# Editing a minibinder against an ArpU family regulator

This site on an ArpU family transcriptional regulator from Lactobacillaceae asks a binder to meet three kinds of surface at once. The target's Lys9, Arg12, Arg16 and Lys88 carry positive charge, its Leu94, Ala95, Tyr96 and Tyr99 offer nonpolar and aromatic faces, and its Ser105, Ser106, Ala107 and Ser110 have only small side chains.

Target sequence: MLYSDLNKKATRQKARQFLENDFQRIRRYASYENLISSPKLDGQPKSHNYSNPDNGFINHASNKEIQAIIIKAMSACTEDGPVILKQKYIGGELAYITYGKLNISSATYSRFLNQALLEFADCLYFLTKDFGDDCIDLRVKRR

Starting binder, a helical minibinder of 73 residues: MNPDDRELLAALEEDGYTVEQQNAILDRAADGQLADLIEDSSDEPELYRFAREQGFPDAVLEIFARVYRRANQ

Here is the predicted structure of the unmutated complex.
């Protein structure tokens, strides 16, 4: 019904790989951007935006900005999806600790996780569809 | 702990897995990929074959699939 136009298994796999690899790299670089913005750590100019006032075209989003959008997409999931995604991919928490805290079975956790991965991919595309080169589309359409 | 997960752990302990191995197997089972196999496999022999290839003990698959299918109703 929902997401019937998607190859759900392939979409979930792209979302897992993105959250395991690309998102972790984005988090690492976002933390570096915070270091550059700290006056105490160096005298370098703050991170700069390549925009000129008259340029008019979309600049590449910083890693900090993209990280915030990814977390927003996690937060938009239904059920316990936001908690599950954040504990797993931000907190690095093992599933059994999370589903123990949520008081649900491992099978229910798995169902919520699989639903959340689809919702995440869909929301992330919606939030980034107008970003040009920074658009993140993890959705895989059915043949 | 949910009673269904107690059953999973008991089956793993009976098969001789350490606590660390039990936790790793449950983490992998909960990862959603075992659920994908359950949903995608056309028959039980195919499901068991693919699950074994991914290192899931038969008792875990049997219990997890039963609980998963019940939860999806």
């Amino acid at each position: 019904m929902l997401y019937s136009d998607l190859n759900k298994k392939a979409t979930r796999q792209k979302a897992r790989q993105f959250l395991e690899n690309d998102f972790q790299r984005i988090r690492r670089y976002a933390s570096y951007e915070n270091l550059i913005s700290s006056p105490k750590l160096d005298g370098q100019p703050k991170s700069h935006n390549y925009s000129n006032p008259d340029n008019g075209f979309i600049n590449h989003a910083s890693n900090k900005e993209i990280q915030a959008i990814i977390i927003k997409a996690m937060s938009a999931c239904t059920e316990d999806g936001p908690v599950i995604l954040k504990q797993k991919y931000i907190g690095g928490e093992l599933a059994y600790i999370t589903y123990g805290k949520l008081n649900i079975s491992s099978a229910t956790y798995s169902r919520f996780l699989n639903q959340a991965l689809l919702e995440f991919a869909d929301c992330l595309y919606f939030l980034t569809k107008d970003f040009g080169d920074d658009c993140i589309d993890l959705r895989v359409k059915r043949r | 702990m949910n009673p269904d997960d107690r059953e999973l752990l008991a089956a793993l302990e009976e098969d001789g897995y350490t606590v660390e191995q039990q936790n790793a197997i449950l983490d992998r089972a909960a990862d959603g990929q075992l659920a994908d196999l359950i949903e995608d496999s056309s028959d039980e022999p195919e499901l068991y074959r693919f699950a074994r290839e991914q290192g899931f003990p038969d008792a875990v698959l049997e219990i997890f699939a039963r609980v998963y299918r019940r939860a999806n109703q």

All structures and binding changes here are computed predictions, not observations. Each mutant is made from the best binder so far, called the template, and compared with it.

## Alanine 29 to proline, glutamine 33 to valine

This mutant is predicted to lose much of its affinity. In the binder, Ala29 of helix 2 grazes the target's Ser110, and Gln33 of helix 3 rests against the target's Arg16. The mutant has no reliable pose. Proline may distort the helix, but the two edits cannot be judged separately, and neither is kept.

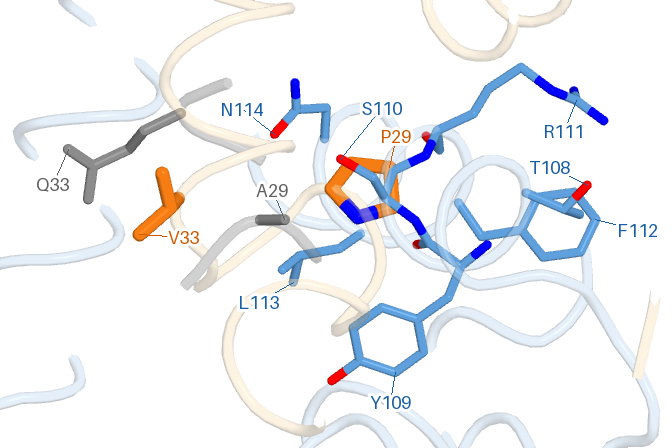
Alanine 29 to proline and glutamine 33 to valine, laid onto the template's pose near the target's Tyr109, Ser110 and Asn114, with old side chains gray, new ones orange and target residues blue. Dashes in these pictures mark polar contacts in a single prediction; some don't hold up in repeat predictions, and the text doesn't count them.

## Aspartate 36 to glutamate, valine 67 to isoleucine

Here the prediction is that binding is up. In binder helix 3, Asp36 forms salt bridges with the target's Arg12 and Arg16 and a hydrogen bond to Asn114. The longer glutamate gives up that hydrogen bond, keeps both bridges and packs against Lys9 and Arg12. In helix 5, Ile67 touches the target's Ala107 more lightly than valine does. Neither edit can take sole credit, and both enter the template.

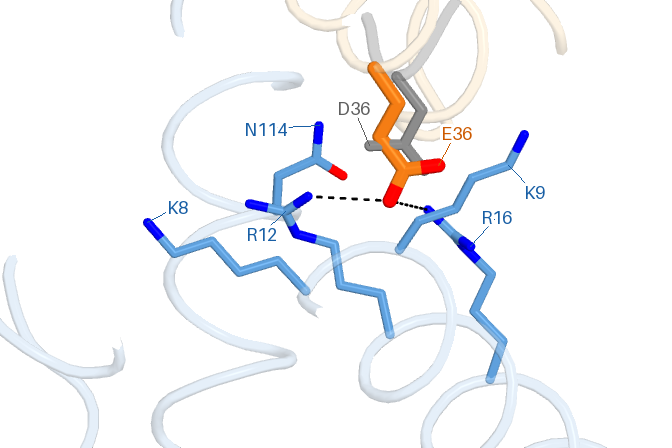
Aspartate 36 to glutamate, with the target's Lys9, Arg12, Arg16 and Asn114.

## Glutamate 36 to aspartate, asparagine 72 to glutamine

With these edits, modelled binding drops. The binder's Asp36 regains its hydrogen bond to the target's Asn114 but loses the packing against Lys9 and Arg12. Gln72, in binder helix 5, loses a faint contact with the target's Arg111. Either change could be responsible, and the template stays.

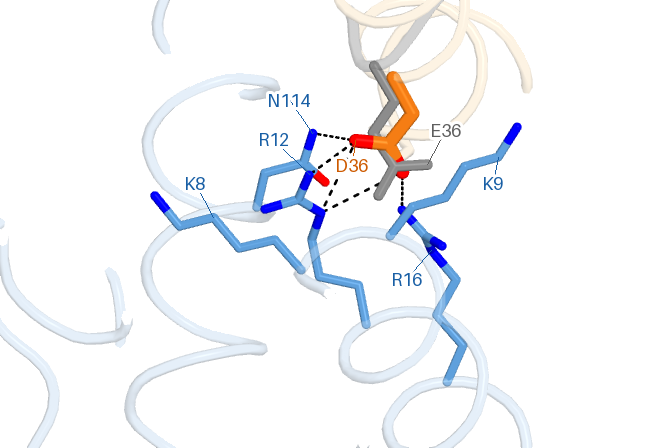
Glutamate 36 to aspartate, with the target's Lys9, Arg12, Arg16 and Asn114.

## Aspartate 5 to glutamine

Set against the template, this mutant's predicted binding is far inferior. Asp5, in binder helix 1, hydrogen-bonds to both the side chain and the backbone of the target's Ser106. Glutamine leaves that serine to lie against Tyr99. A short carboxylate seems suited to this pair of donors, so aspartate stays.

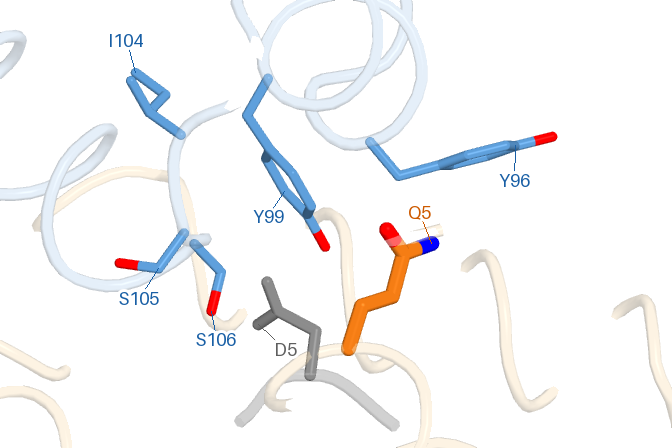
Aspartate 5 to glutamine, with the target's Tyr99, Ser105 and Ser106.

## Phenylalanine 64 to leucine

In the presence of this edit, computed binding appears essentially unaffected. Phe64, in binder helix 5, packs against the target's Ser106 and Ala107, whereas leucine makes no lasting contact. Elsewhere the binder gains backbone hydrogen bonds to the target's Ser110 and Arg16 and loses contacts with Leu94, Ala95 and Tyr96. These changes may offset one another. The edit is not kept.

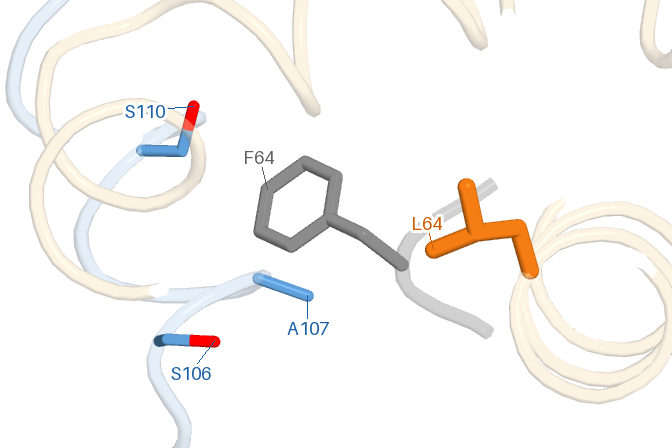
Phenylalanine 64 to leucine, with the target's Ser106, Ala107 and Ser110.

## Asparagine 2 to aspartate

Under this edit, predicted binding is better, and Asp2 joins the template. Both side chains, in the binder's opening loop, rest against the target's Ser105. The binder's Ala29 and Asp31 gain backbone hydrogen bonds to the target's Ser110 and Arg16, while its Glu36 loses the Arg16 bridge and helix 2 loosens from Leu94 and Tyr96. Similar shifts bring no gain in the Leu64 mutant, so added negative charge near a basic surface may be the better explanation.

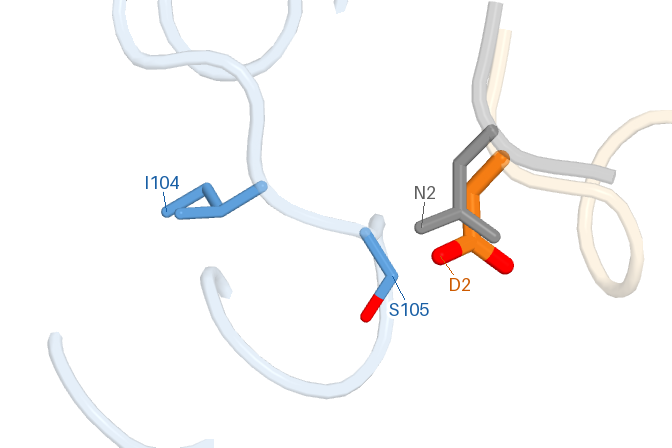
Asparagine 2 to aspartate, with the target's Ile104 and Ser105.

## Aspartate 27 to glutamate

This mutant is expected to gain affinity. In the current template, Asp27 of helix 2 only brushes the target's Ala95. Glutamate packs against Leu94 and Ala95 and hydrogen-bonds to the Ala95 backbone. The extra methylene probably supplies reach while preserving the charge. Glu27 is carried forward.

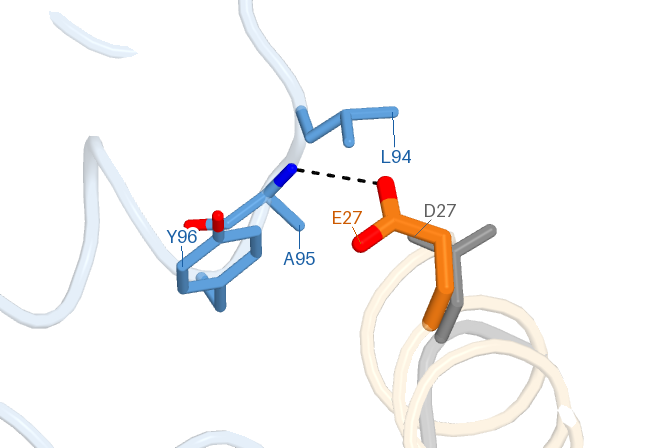
Aspartate 27 to glutamate, with the target's Leu94, Ala95 and Tyr96.

## Glutamate 27 to lysine

The computed call is that binding is sharply down. No dependable pose emerges to compare with the template's contacts at the target's Leu94 and Ala95. Lysine reverses the charge and cannot accept a backbone hydrogen bond through its side chain, and either could matter. Glutamate stays.

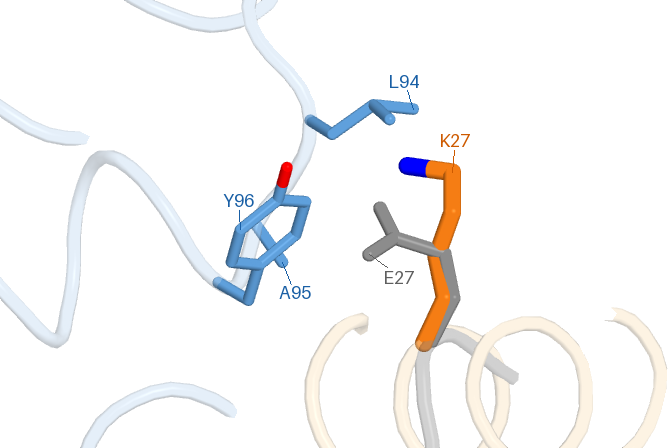
Glutamate 27 to lysine, laid onto the template's pose beside the target's Leu94, Ala95 and Tyr96.

## Glycine 32 to histidine, alanine 35 to tyrosine

With this pair, modelled binding falls steeply. Gly32, in the loop between binder helices 2 and 3, makes backbone hydrogen bonds to the target's Ser110 and Asn114. Histidine loses both and leans on Arg16. Tyr35, in helix 3, retains alanine's contacts with the target's Ser110 and Arg111. The loop may have no room for a side chain, though the edits are not separated. Both are discarded.

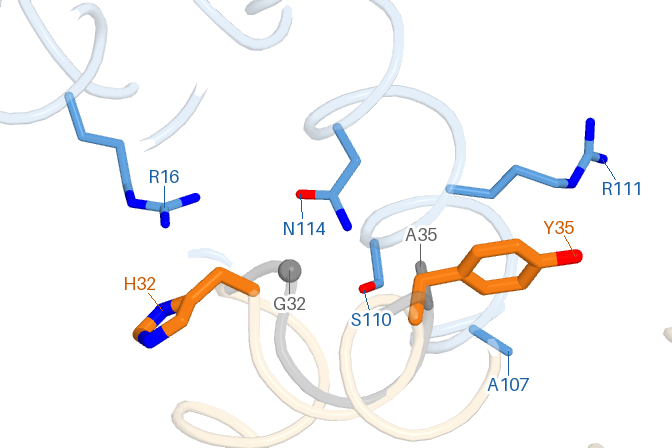
Glycine 32 to histidine and alanine 35 to tyrosine, with the target's Arg16, Ser110, Arg111 and Asn114.

## Proline 3 to glutamate, valine 19 to proline

This mutant's predicted binding is hard to distinguish from the template's. These positions, in binder helices 1 and 2, make no stable target contact before or after. Added negative charge evidently does not guarantee a gain, and the template is unchanged.

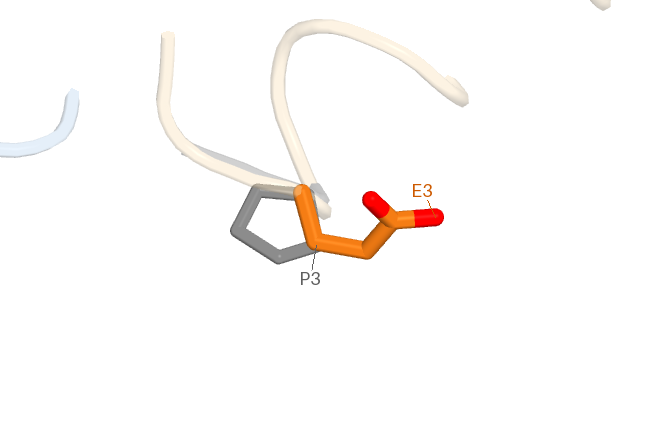
Proline 3 to glutamate, with no target residue close enough to be drawn.

## Alanine 29 to tyrosine

With this edit present, computed binding appears greatly diminished. The backbone of the binder's Ala29 hydrogen-bonds to the target's Ser110. Tyrosine loses that bond and packs against Ser106, while the binder's Ala35 and Ile67 lose packing against the target's Arg111 and Ala107. The ring probably pushes close-fitting surfaces apart. Alanine stays.

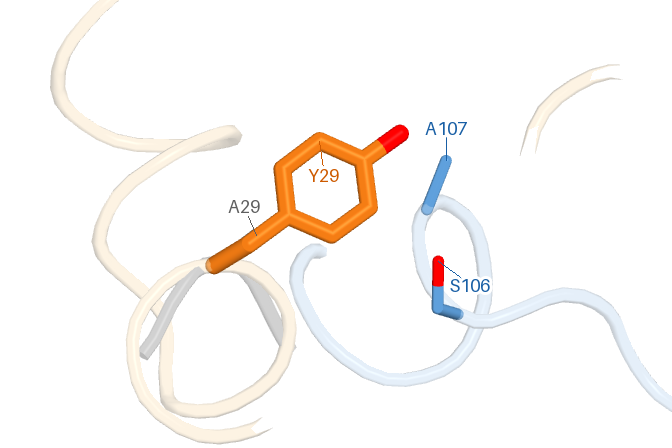
Alanine 29 to tyrosine, with the target's Ser106 and Ala107.

## Leucine 26 to tyrosine, glutamate 39 to aspartate

Under these edits, predicted binding is far worse. Leu26, in binder helix 2, skims the target's Tyr99 and Ser106, whereas tyrosine engages Ala95 and Tyr96. In helix 3, the shorter Asp39 loses glutamate's salt bridge with the target's Arg12. The pose shifts, and the binder's Asp5 leaves the target's Ser106. The new contacts apparently cannot repay these losses, and neither edit is kept.

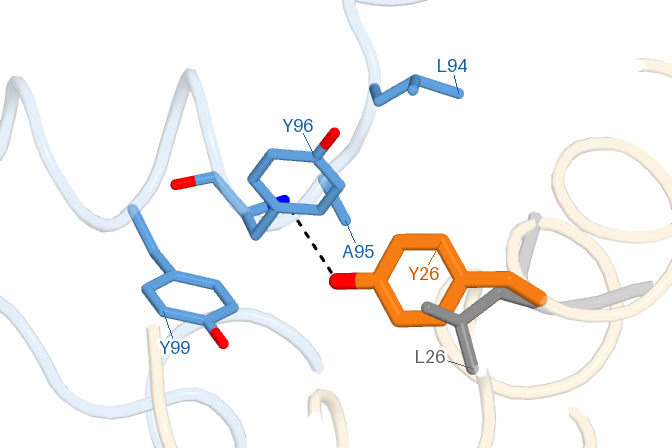
Leucine 26 to tyrosine, with the old binder laid onto the new pose beside the target's Ala95, Tyr96 and Tyr99.

## Glutamate 36 to threonine

This mutant is predicted to keep roughly the template's affinity. The binder's Glu36 packs against the target's Lys9 and bridges to Arg12, and threonine trades both for a hydrogen bond to Asn114. Charge therefore seems dispensable here, perhaps because the binder's Glu39 also pairs with Arg12. With no clear gain, glutamate stays.

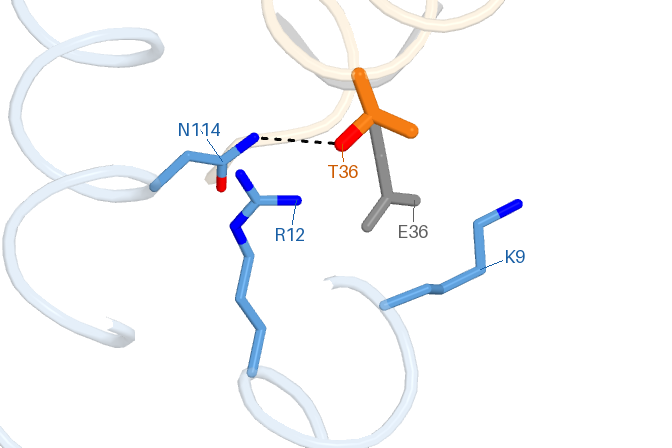
Glutamate 36 to threonine, with the target's Lys9, Arg12 and Asn114.

## Glutamate 27 to isoleucine

The prediction here is that binding is far down. The binder's Ile27 still touches the target's Leu94 but loses the packing and hydrogen bond at Ala95. The binder's Asp31 also loses its salt bridge with the target's Arg16. Nonpolar contact seems a poor substitute for the carboxylate, and the edit is dropped.

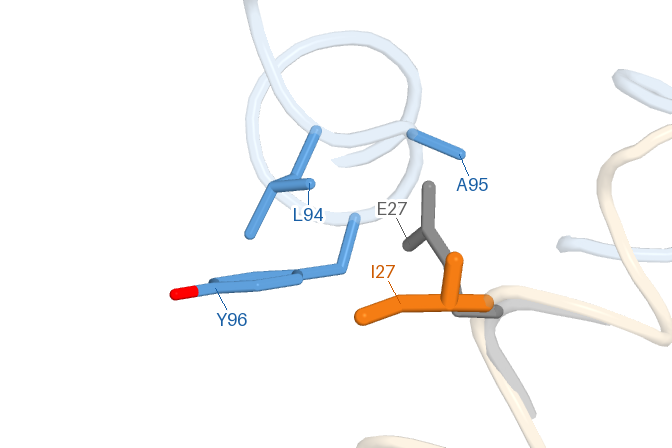
Glutamate 27 to isoleucine, with the target's Leu94, Ala95 and Tyr96.

## Glutamate 27 to methionine

With methionine, modelled binding drops. The binder's Met27 lies along the target's Ala95, Tyr96 and Tyr99, without glutamate's backbone hydrogen bond. Its flexible length may explain why it fares less poorly than isoleucine, but the template keeps glutamate.

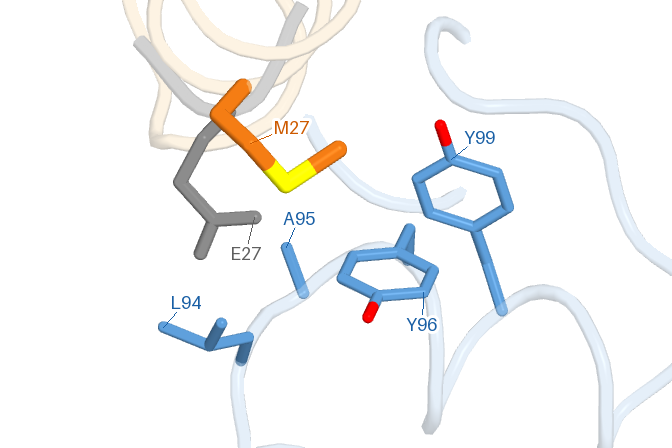
Glutamate 27 to methionine, with the target's Leu94, Ala95, Tyr96 and Tyr99.

## Glutamate 27 to serine

Compared with the template, this mutant's computed binding is far inferior. The binder's Ser27 preserves the packing at the target's Leu94 and Ala95 and hydrogen-bonds to the backbones of Ala95 and Tyr96, so local contacts do not explain the result. However, the binder's Ala29 and Asp31 lose backbone bonds to the target's Ser110 and Arg16. A short side chain may draw helix 2 out of place, and the lost charge may also count. Glutamate is retained.

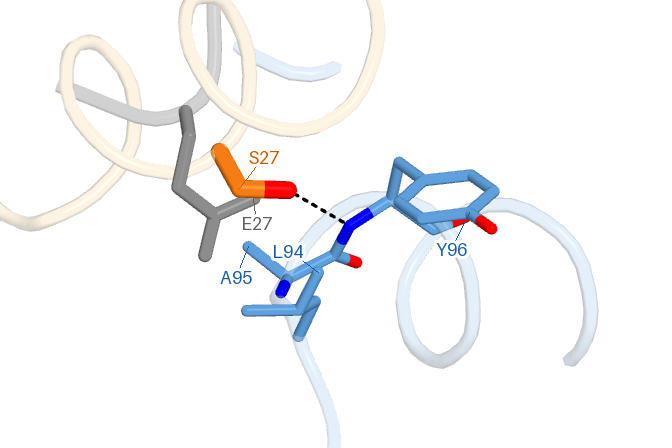
Glutamate 27 to serine, with the target's Leu94, Ala95 and Tyr96.

## Aspartate 5 to histidine

In the presence of this edit, predicted binding appears much weaker. The binder's His5 abandons the target's Ser106, packing against Tyr96 and Tyr99 and hydrogen-bonding to the latter. The binder's Asp2 picks up the Ser106 backbone, apparently without compensating. As with glutamine, a larger, neutral side chain seems unable to replace aspartate, which stays.

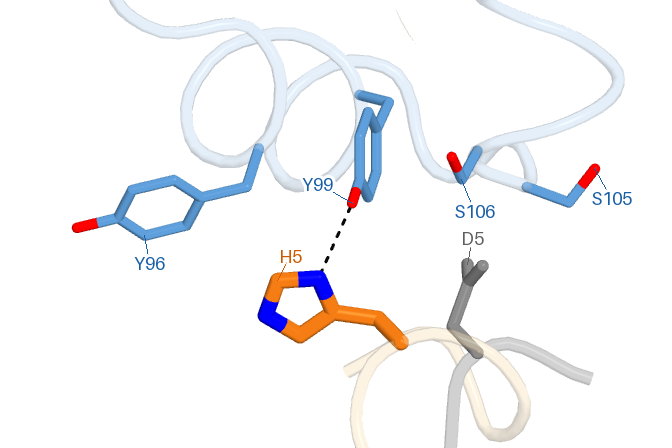
Aspartate 5 to histidine, with the target's Tyr96, Tyr99 and Ser106.

## Leucine 8 to isoleucine

Under this edit, modelled binding is about the same. Leu8, in binder helix 1, makes a glancing contact with the target's Ser106 that isoleucine lacks. That contact probably contributes little, and the template is unchanged.

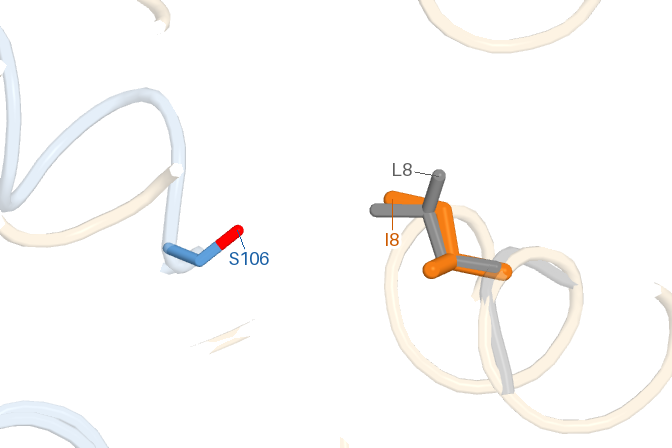
Leucine 8 to isoleucine, with the target's Ser106.

## The resulting binder

The best design carries asparagine 2 to aspartate, aspartate 27 to glutamate, aspartate 36 to glutamate and valine 67 to isoleucine. It is predicted to bind far better than the starting binder, and its interface is modelled with confidence.

Final sequence: MDPDDRELLAALEEDGYTVEQQNAILERAADGQLAELIEDSSDEPELYRFAREQGFPDAVLEIFARIYRRANQ

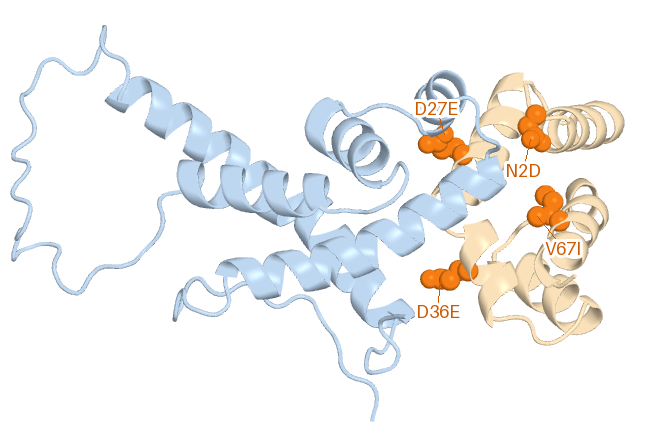
The whole final complex, with the target pale blue, the binder pale orange and side chains that differ from the start as orange spheres.

## What this target wants from a binder

The predictions favor acidic side chains of the right length. The clearest cases are binder Asp5, which holds the target's Ser106, and binder Glu27, which reaches Leu94 and the Ala95 backbone. Aspartate is also favored at binder position 2, beside the target's Ser105.

At the center, the predictions favor small residues. The binder's Ala29 and probably Gly32 let its backbone approach the target's Ser110 and Asn114. Around them, the binder's Asp31, Glu36, Glu39 and Asp40 meet the target's lysines and arginines, although position 36 tolerates threonine. Leucine at binder position 64 and isoleucine at 8 make little predicted difference.

The changes to avoid are bulk in the central turn, larger neutral residues at position 5, and basic, nonpolar or short side chains at position 27. New contacts with the target's tyrosines bring no predicted gain when they come at the expense of these hydrogen bonds.